The starting design is a helical minibinder of 70 residues, set against a bacterial YdhG-like domain-containing protein mainly through its second and third helices.

Target: MWVCPKCGRSFKNVDQSHYCGKPPATIEEYIAAQPEEAQDYLRQINAAIKASIPETKEKISWSMPTYWKGRNLIQFAASKRHVGLYPGPEAVEAFAAQLTEYKTSKGTIQLLYSKPLPLELIGEIAKWCEENN

Starting design: QPPRITPEMFARMSDEEKDRFMNLVFRRIKDPMPVYEAMADESSDEAQFEVLYSRQGDLAHEVYREMLNQ

Predicted starting complex, target first:
């Protein structure tokens, strides 16, 4: 048994990989806990979504920023080189013609830190998710 | 034998139970986002859990057992 010296949690293995520290309760707490280079990017994304769907709830679900209205509508999270935007497979399909310059999978959109943010498109996707998810 | 979680059991969890389960799992993965992004391509809870299980099955069982003891 190993106790992480940083967060005090117990694990099977010495130096076992884990999300260390108190989990964030809000999107702002989540963003503040990210590497500084990602924080401004995340704040812009969050602001665009919030402006587009202001009558939805902000929460942390599955350890990530989430906009919710009886169900999870759209989520996003920081990765090493990108923010992942997770509007679900139907939204990715609906916006496919506008996403040709972005790396996507069936349900995900990668927003590289090295590229300008498509804030208007992000807002449009979020609005679509509110109406259709 | 220690309790195990199945895709059907995950799908029947309440939204609050799913959140708690997933938060505990992701807190124990060094880099959880590739796992979540693979799950996000699936539309059903069962299919999403199967993706998680294929990558992190032992961890999923461990977290489930921890939840039962809380």
């Amino acid at each position: 048994m190993w106790v992480c010296p940083k967060c005090g949690r117990s694990f099977k293995n010495v130096d076992q990989s884990h999300y260390c520290g108190k989990p964030p309760a809000t999107i702002e707490e989540y963003i503040a806990a990210q590497p500084e280079e990602a924080q401004d990017y995340l704040r812009q994304i969050n602001a665009a979504i919030k402006a587009s769907i202001p009558e939805t709830k902000e929460k942390i679900s599955w350890s990530m920023p989430t906009y919710w209205k009886g169900r999870n509508l759209i989520q996003f999270a920081a990765s090493k080189r990108h923010v992942g935007l997770y509007p679900g497979p139907e939204a990715v399909e609906a916006f496919a013609a506008q996403l040709t310059e972005y790396k996507t999978s069936k349900g995900t959109i990668q927003l590289l830190y090295s590229k300008p943010l498509p804030l208007e498109l992000i807002g449009e996707i979020a609005k679509w998710c509110e109406e259709n998810n | 034998q220690p309790p195990r979680i199945t895709p059907e059991m995950f799908a029947r969890m309440s939204d609050e139970e799913k959140d708690r389960f997933m938060n505990l799992v992701f807190r124990r993965i060094k880099d959880p986002m590739p796992v979540y992004e693979a799950m996000a391509d699936e539309s059903s809870d069962e299919a999403q859990f199967e993706v998680l299980y294929s990558r992190q099955g032992d961890l999923a069982h461990e977290v489930y057992r921890e939840m039962l003891n809380q």

Binder residues F10, M22, F26, Y36, M39 and Q48 gather around W62, a tryptophan in a target loop, while polar side chains hydrogen-bond to that loop and other parts of the target. All structures and binding effects here are computed, not measured in a laboratory. Each variant is compared with the reference, the best design so far.

Problem: Would the D19H, N23Y, Q48I variant be predicted to bind less well than the starting design?

Solution: Yes, far less well. In the reference, D19 forms a salt bridge with target K59, N23 hydrogen-bonds to target W62 and S63, and Q48 rests against that tryptophan. The variant cannot be placed reliably, and no single change can be blamed.

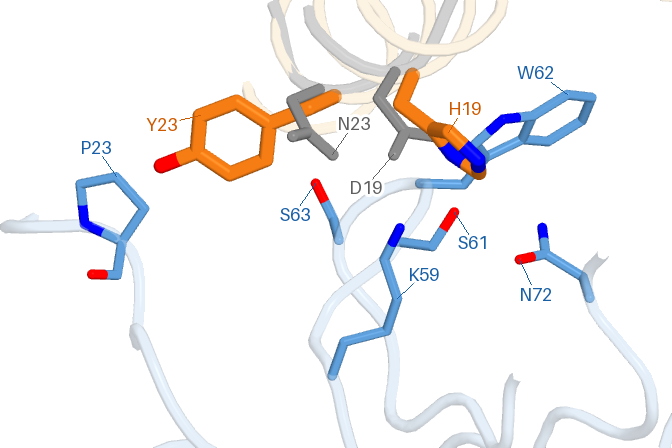
N23Y and D19H overlaid on the reference pose, with old side chains gray, new ones orange, and target residues including K59, W62 and S63 blue. Only one of the repeated predictions is pictured each time, with dashes for its possible hydrogen bonds; the discussion ignores those that don't recur across predictions.

Problem: Judge the D41W variant: does predicted binding drop?

Solution: Yes, it drops. D41, in binder helix 3, hydrogen-bonds to target S105 and the backbone of K106 and G107. Tryptophan still touches K106 and makes a backbone hydrogen bond there, but loses the other bonds. A small carboxylate probably suits this loop better.

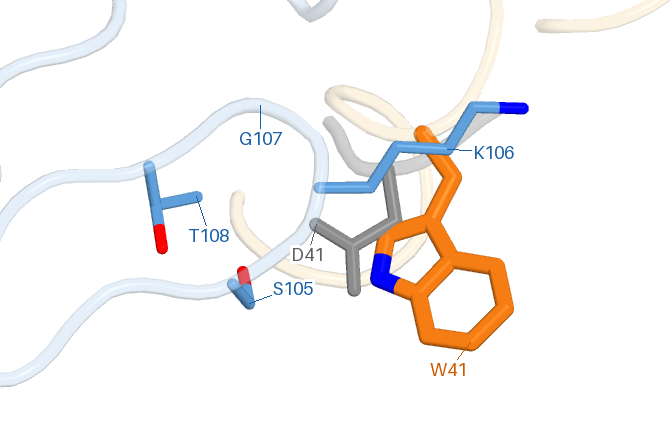
D41W beside target S105, K106 and G107.

Problem: True or false: relative to the reference, Y36W, E37I and M39W would favor predicted binding.

Solution: False; together they strongly disfavor it. In the reference, these helix 3 positions cover target W62, M64 and Y86, with binder E37 hydrogen-bonding to Y86. Isoleucine cannot make that bond, but without a dependable pose the cause stays open.

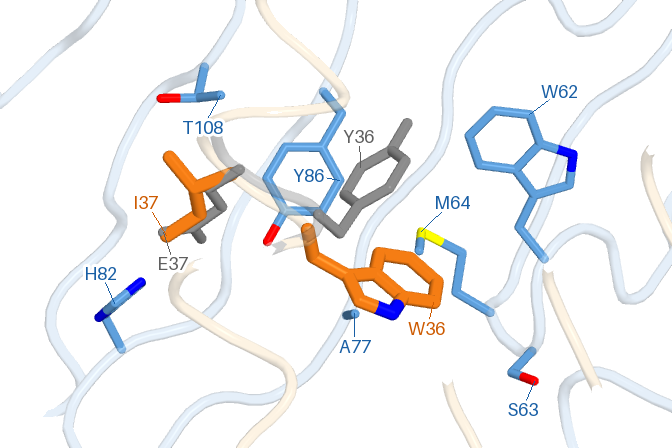
Y36W and E37I overlaid on the reference pose near target W62, M64 and Y86.

Problem: Would the N23I, I29T, D41E variant be expected to bind less well than the reference?

Solution: Yes, much less well. It alters the hydrogen-bonding binder residues N23 and D41, along with I29, a loop residue without lasting target contact. Disturbed hydrogen bonds are a plausible cause, though the variant's placement is uncertain.

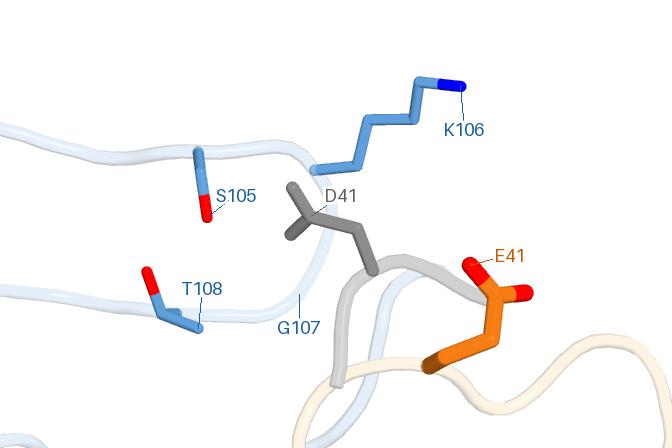
D41E overlaid on the reference pose beside target S105 through T108.

Problem: Judge the D41Y variant: does modelled binding drop?

Solution: Yes, sharply. No trustworthy pose emerges to show new contacts. Tyrosine, like tryptophan, replaces the aspartate with a bulky ring, again suggesting that the target's S105 to G107 loop prefers a compact hydrogen-bond acceptor.

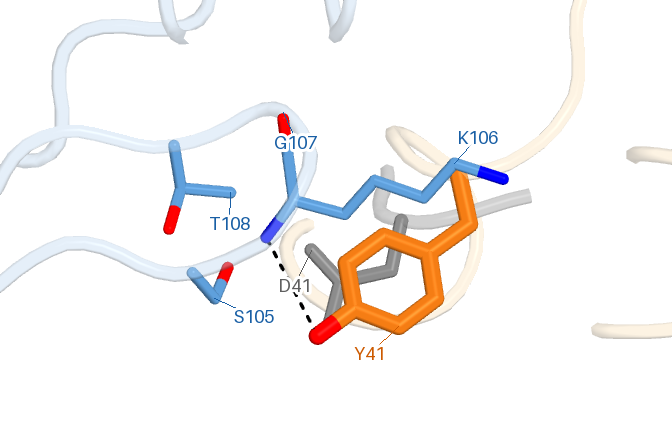
D41Y beside target S105, K106 and G107.

Problem: True or false: R28T, I29P and A40S would favor computed binding over the reference.

Solution: False; they disfavor it heavily. None of the original residues does more than graze the target, and the variant has no reliable placement, so contacts offer no explanation. Proline might distort the binder loop after helix 2.

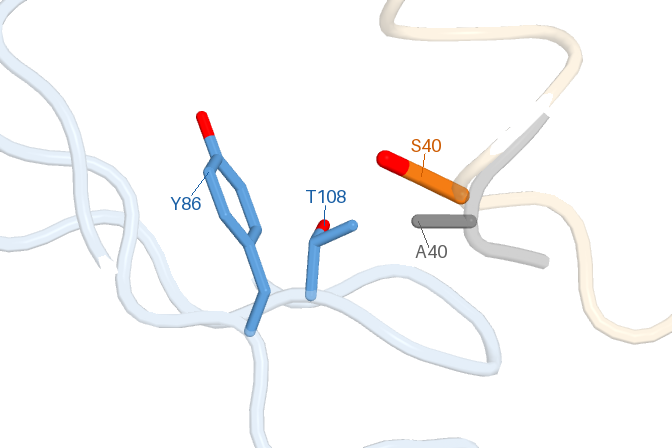
A40S overlaid on the reference pose near target Y86 and T108.

Problem: Would the Y36M variant be predicted to bind less well than the reference?

Solution: Yes, less well. Binder Y36 lies against target W62, M64 and Y86 and hydrogen-bonds to Q75. Methionine keeps only the M64 contact, which suggests that spanning this patch takes a broad ring.

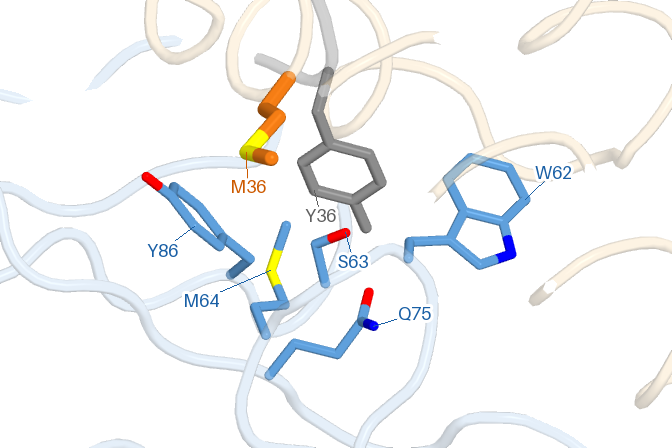
Y36M among target W62, M64, Q75 and Y86.

Problem: Judge the M22F, K30E, Y36W variant: does predicted binding drop?

Solution: No, it climbs steeply, and all three changes pass into the new reference. W36 keeps the tyrosine's packing partners, adds target A77, and hydrogen-bonds to the target's W62 backbone instead of Q75. F22 lies against target W62 as methionine did, while E30, in a binder loop, only brushes target F11 and K12.

The larger indole may fill the patch better, but no change is tested alone. Y36W also appeared in an earlier losing variant, so a group's outcome need not apply to each member.

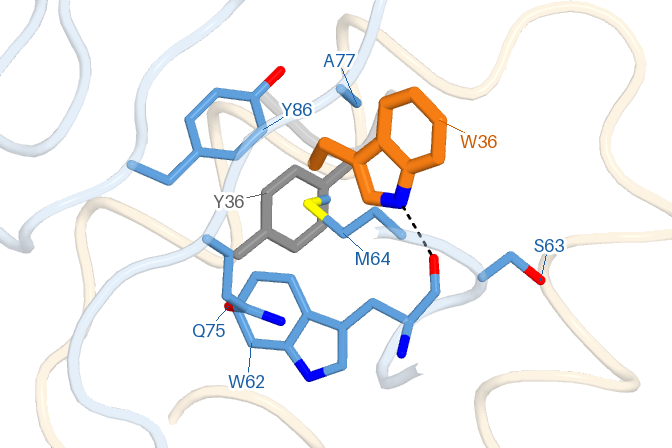
Y36W among target W62, M64, A77 and Y86.

Problem: True or false: relative to the new reference, R27E would favor predicted binding.

Solution: True, and R27E joins the reference. The arginine in binder helix 2 sits close to target R9, another positive charge. Glutamate turns that likely repulsion into a salt bridge, the probable source of the gain. It still touches target P23, and its backbone hydrogen-bonds to that of target Y19.

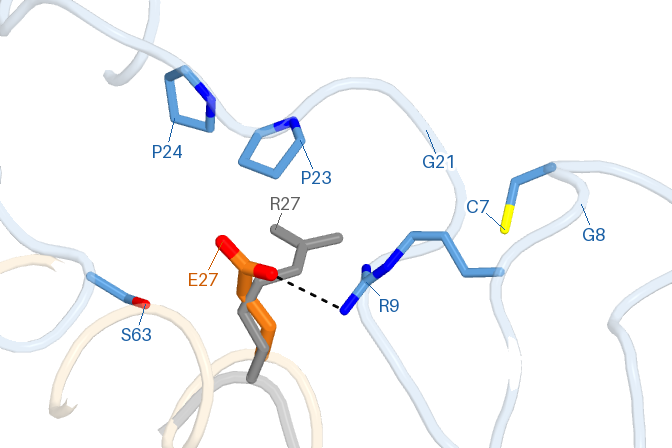
R27E near target C7, R9 and P23.

Problem: Would the M9E, D19E, R28H variant be expected to bind less well than the reference?

Solution: Yes, far less well. E19 keeps the salt bridge to target K59 but loses the hydrogen bond to S61, and binder N23 loses its hold on target I60. H28 touches target R9 as well as F11, while binder position 9 stays outside the interface. The longer acid at 19 may shift helix 2, though its effect is not isolated.

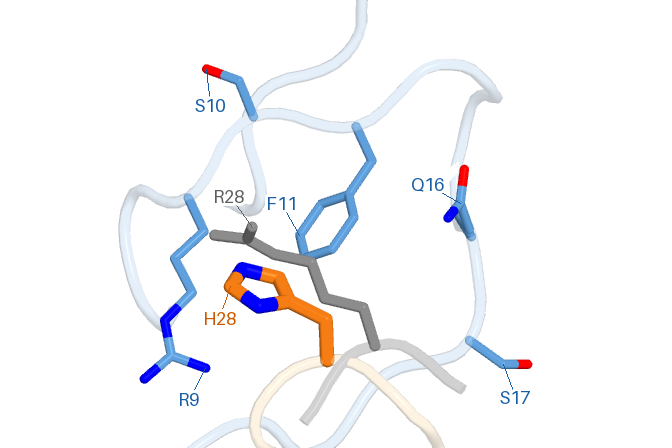
R28H beside target R9 and F11.

Problem: Judge the N23I variant: does computed binding drop?

Solution: Yes, steeply. In the reference, N23 reaches from helix 2 to hydrogen-bond with the backbone of target I60, W62 and S63. Isoleucine has no polar side-chain atoms and keeps no stable contact, so the asparagine's amide appears to anchor this helix.

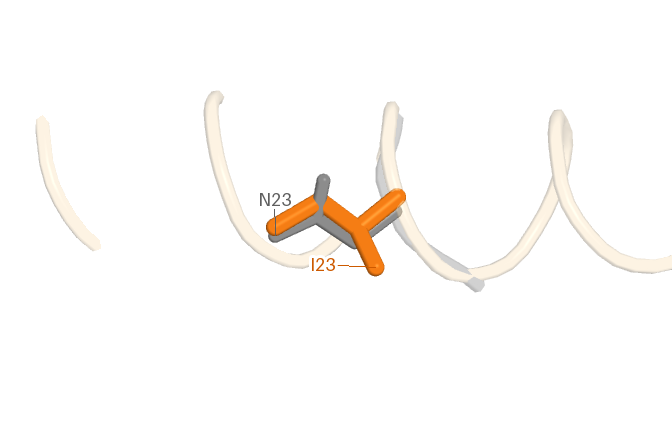
N23I with the old binder overlaid on the new pose, where no target residue is near enough to draw.

Problem: True or false: F22M, F26L and M33F would favor modelled binding over the reference.

Solution: False; they disfavor it. Binder M22 and L26 still touch target W62, and F33 extends from target S79 to A77, A78 and H82. Losing the rings beside W62 may outweigh that wider coverage, but the effects cannot be separated.

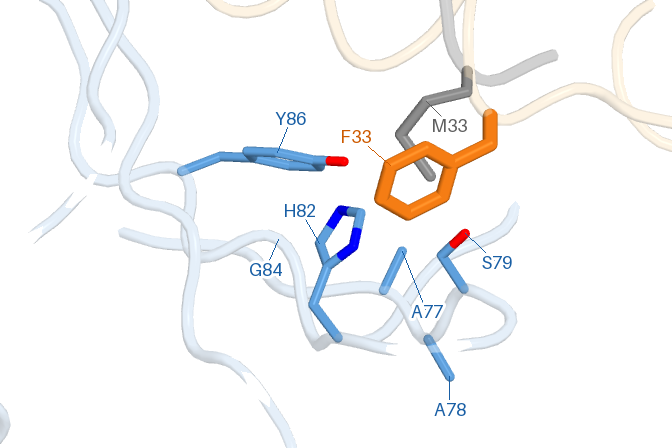
M33F near target A77, A78, S79 and H82.

Problem: Would the N23D variant be predicted to bind less well than the reference?

Solution: Yes, by a wide margin. Aspartate hydrogen-bonds to target S61 and the W62 backbone but gives up I60 and S63, and binder D19 loses target K59 and S61. Although similar in size to asparagine, a carboxylate cannot donate a hydrogen bond, which may matter against this stretch of backbone.

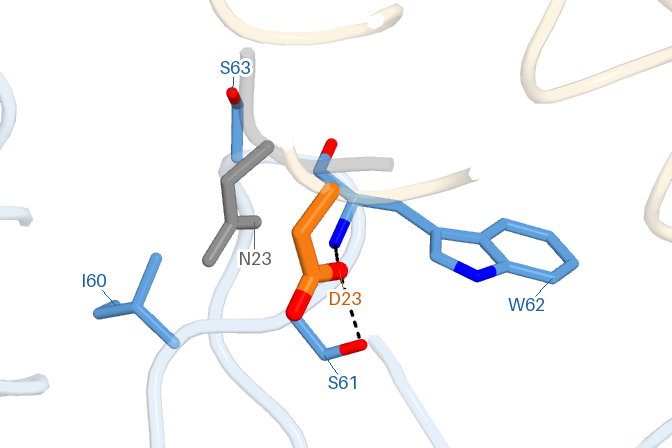
N23D beside target I60 through S63.

Problem: Judge the F22H, F26K, Q48M variant: does predicted binding drop?

Solution: Yes, severely. All three positions touch target W62 in the reference. Polar or charged replacements for the phenylalanines probably shelter its indole poorly, though the modelled pose is too uncertain to confirm this.

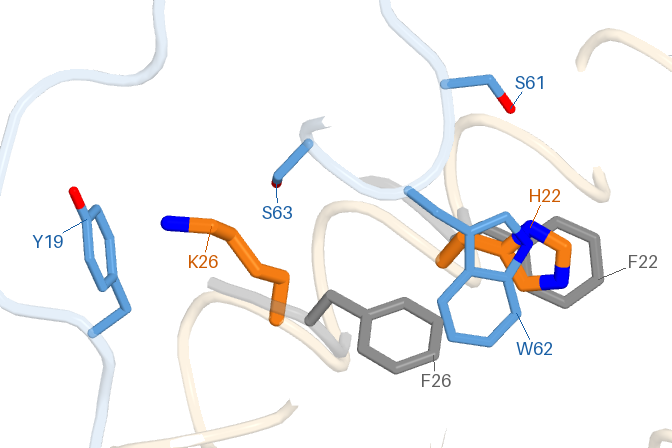
F26K and F22H near target Y19, W62 and S63.

Problem: True or false: relative to the reference, N23I, A40V and E62D would favor computed binding.

Solution: False; they strongly disfavor it. I23 touches target P23 but loses the asparagine's hydrogen bonds. V40 keeps target Y86 and trades W62 for G107, while D62, in binder helix 5, makes no lasting contact. N23I alone was very costly and could account for the result.

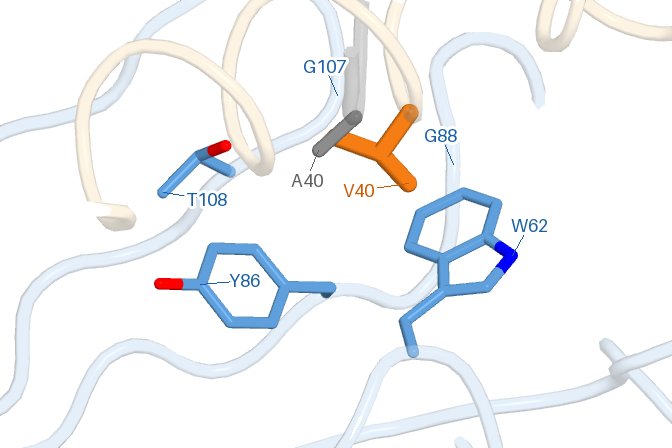
A40V among target W62, Y86 and G107.

Problem: Would the D19E, N23D, W36H variant be expected to bind less well than the reference?

Solution: Yes, less well. The smaller H36 keeps the hydrogen bond to the target's W62 backbone but no longer packs against W62 or A77. D23 again loses target I60 and S63, while E19 pairs with target K59 and hydrogen-bonds to W68. The decline is milder than with N23D alone, for reasons the contacts leave unclear.

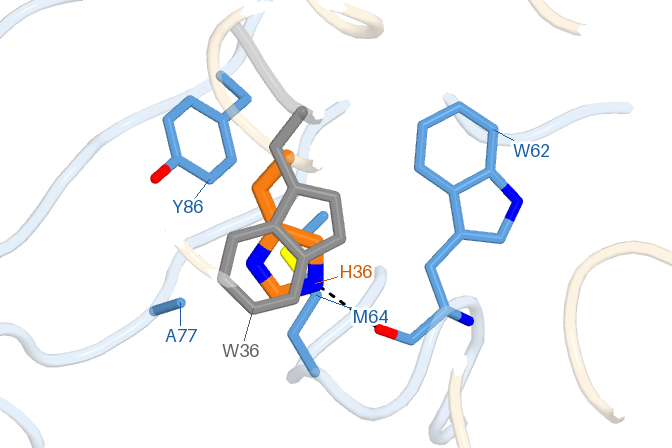
W36H among target W62, M64, A77 and Y86.

Problem: Judge the F26I variant: does modelled binding drop?

Solution: Yes, it drops. Isoleucine still meets target W62 and adds S63, but binder D41 loses its hydrogen bond to the target's K106 backbone. A flat ring probably fits the tryptophan better than a branched chain does.

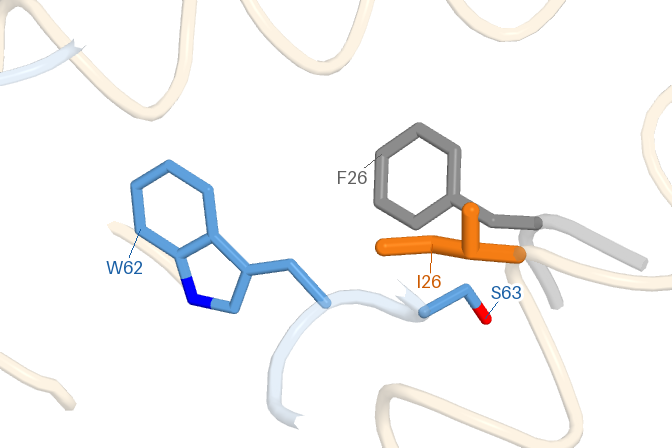
F26I beside target W62 and S63.

The best design overall carries M22F, R27E, K30E and Y36W. It is predicted to bind far better than the start, with a confidently modelled interface.

Final design: QPPRITPEMFARMSDEEKDRFFNLVFERIEDPMPVWEAMADESSDEAQFEVLYSRQGDLAHEVYREMLNQ

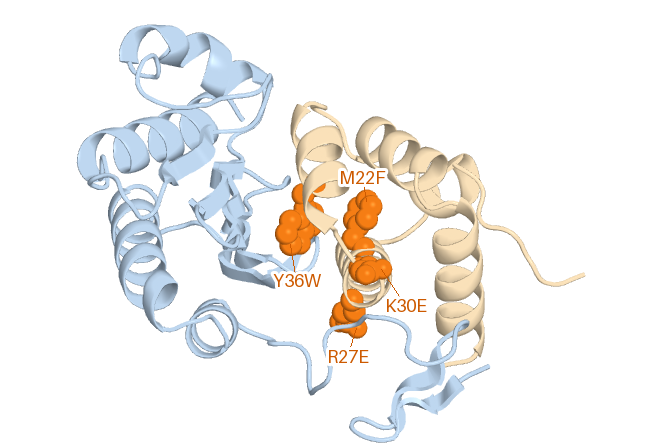
The final complex, with the target pale blue, the binder pale orange, and side chains that differ from the start as orange spheres.

The predictions favor a binder that surrounds target W62 with aromatic rings at positions 22, 26 and 36, supported by M39, A40 and Q48. Tryptophan at 36 also spans target M64, A77 and Y86, although its benefit is seen only together with M22F and K30E. Around this core, they favor asparagine at 23 for the target's I60 to S63 backbone, aspartate at 41 for its S105 to G107 loop, and glutamate at 27 opposite its R9. Aspartate at 19, facing target K59 and S61, seems worth keeping, though it is never changed alone.

The predictions argue against non-aromatic replacements at binder positions 26 and 36, bulky rings at 41, a hydrophobic or acidic side chain at 23, and a positive charge at 27.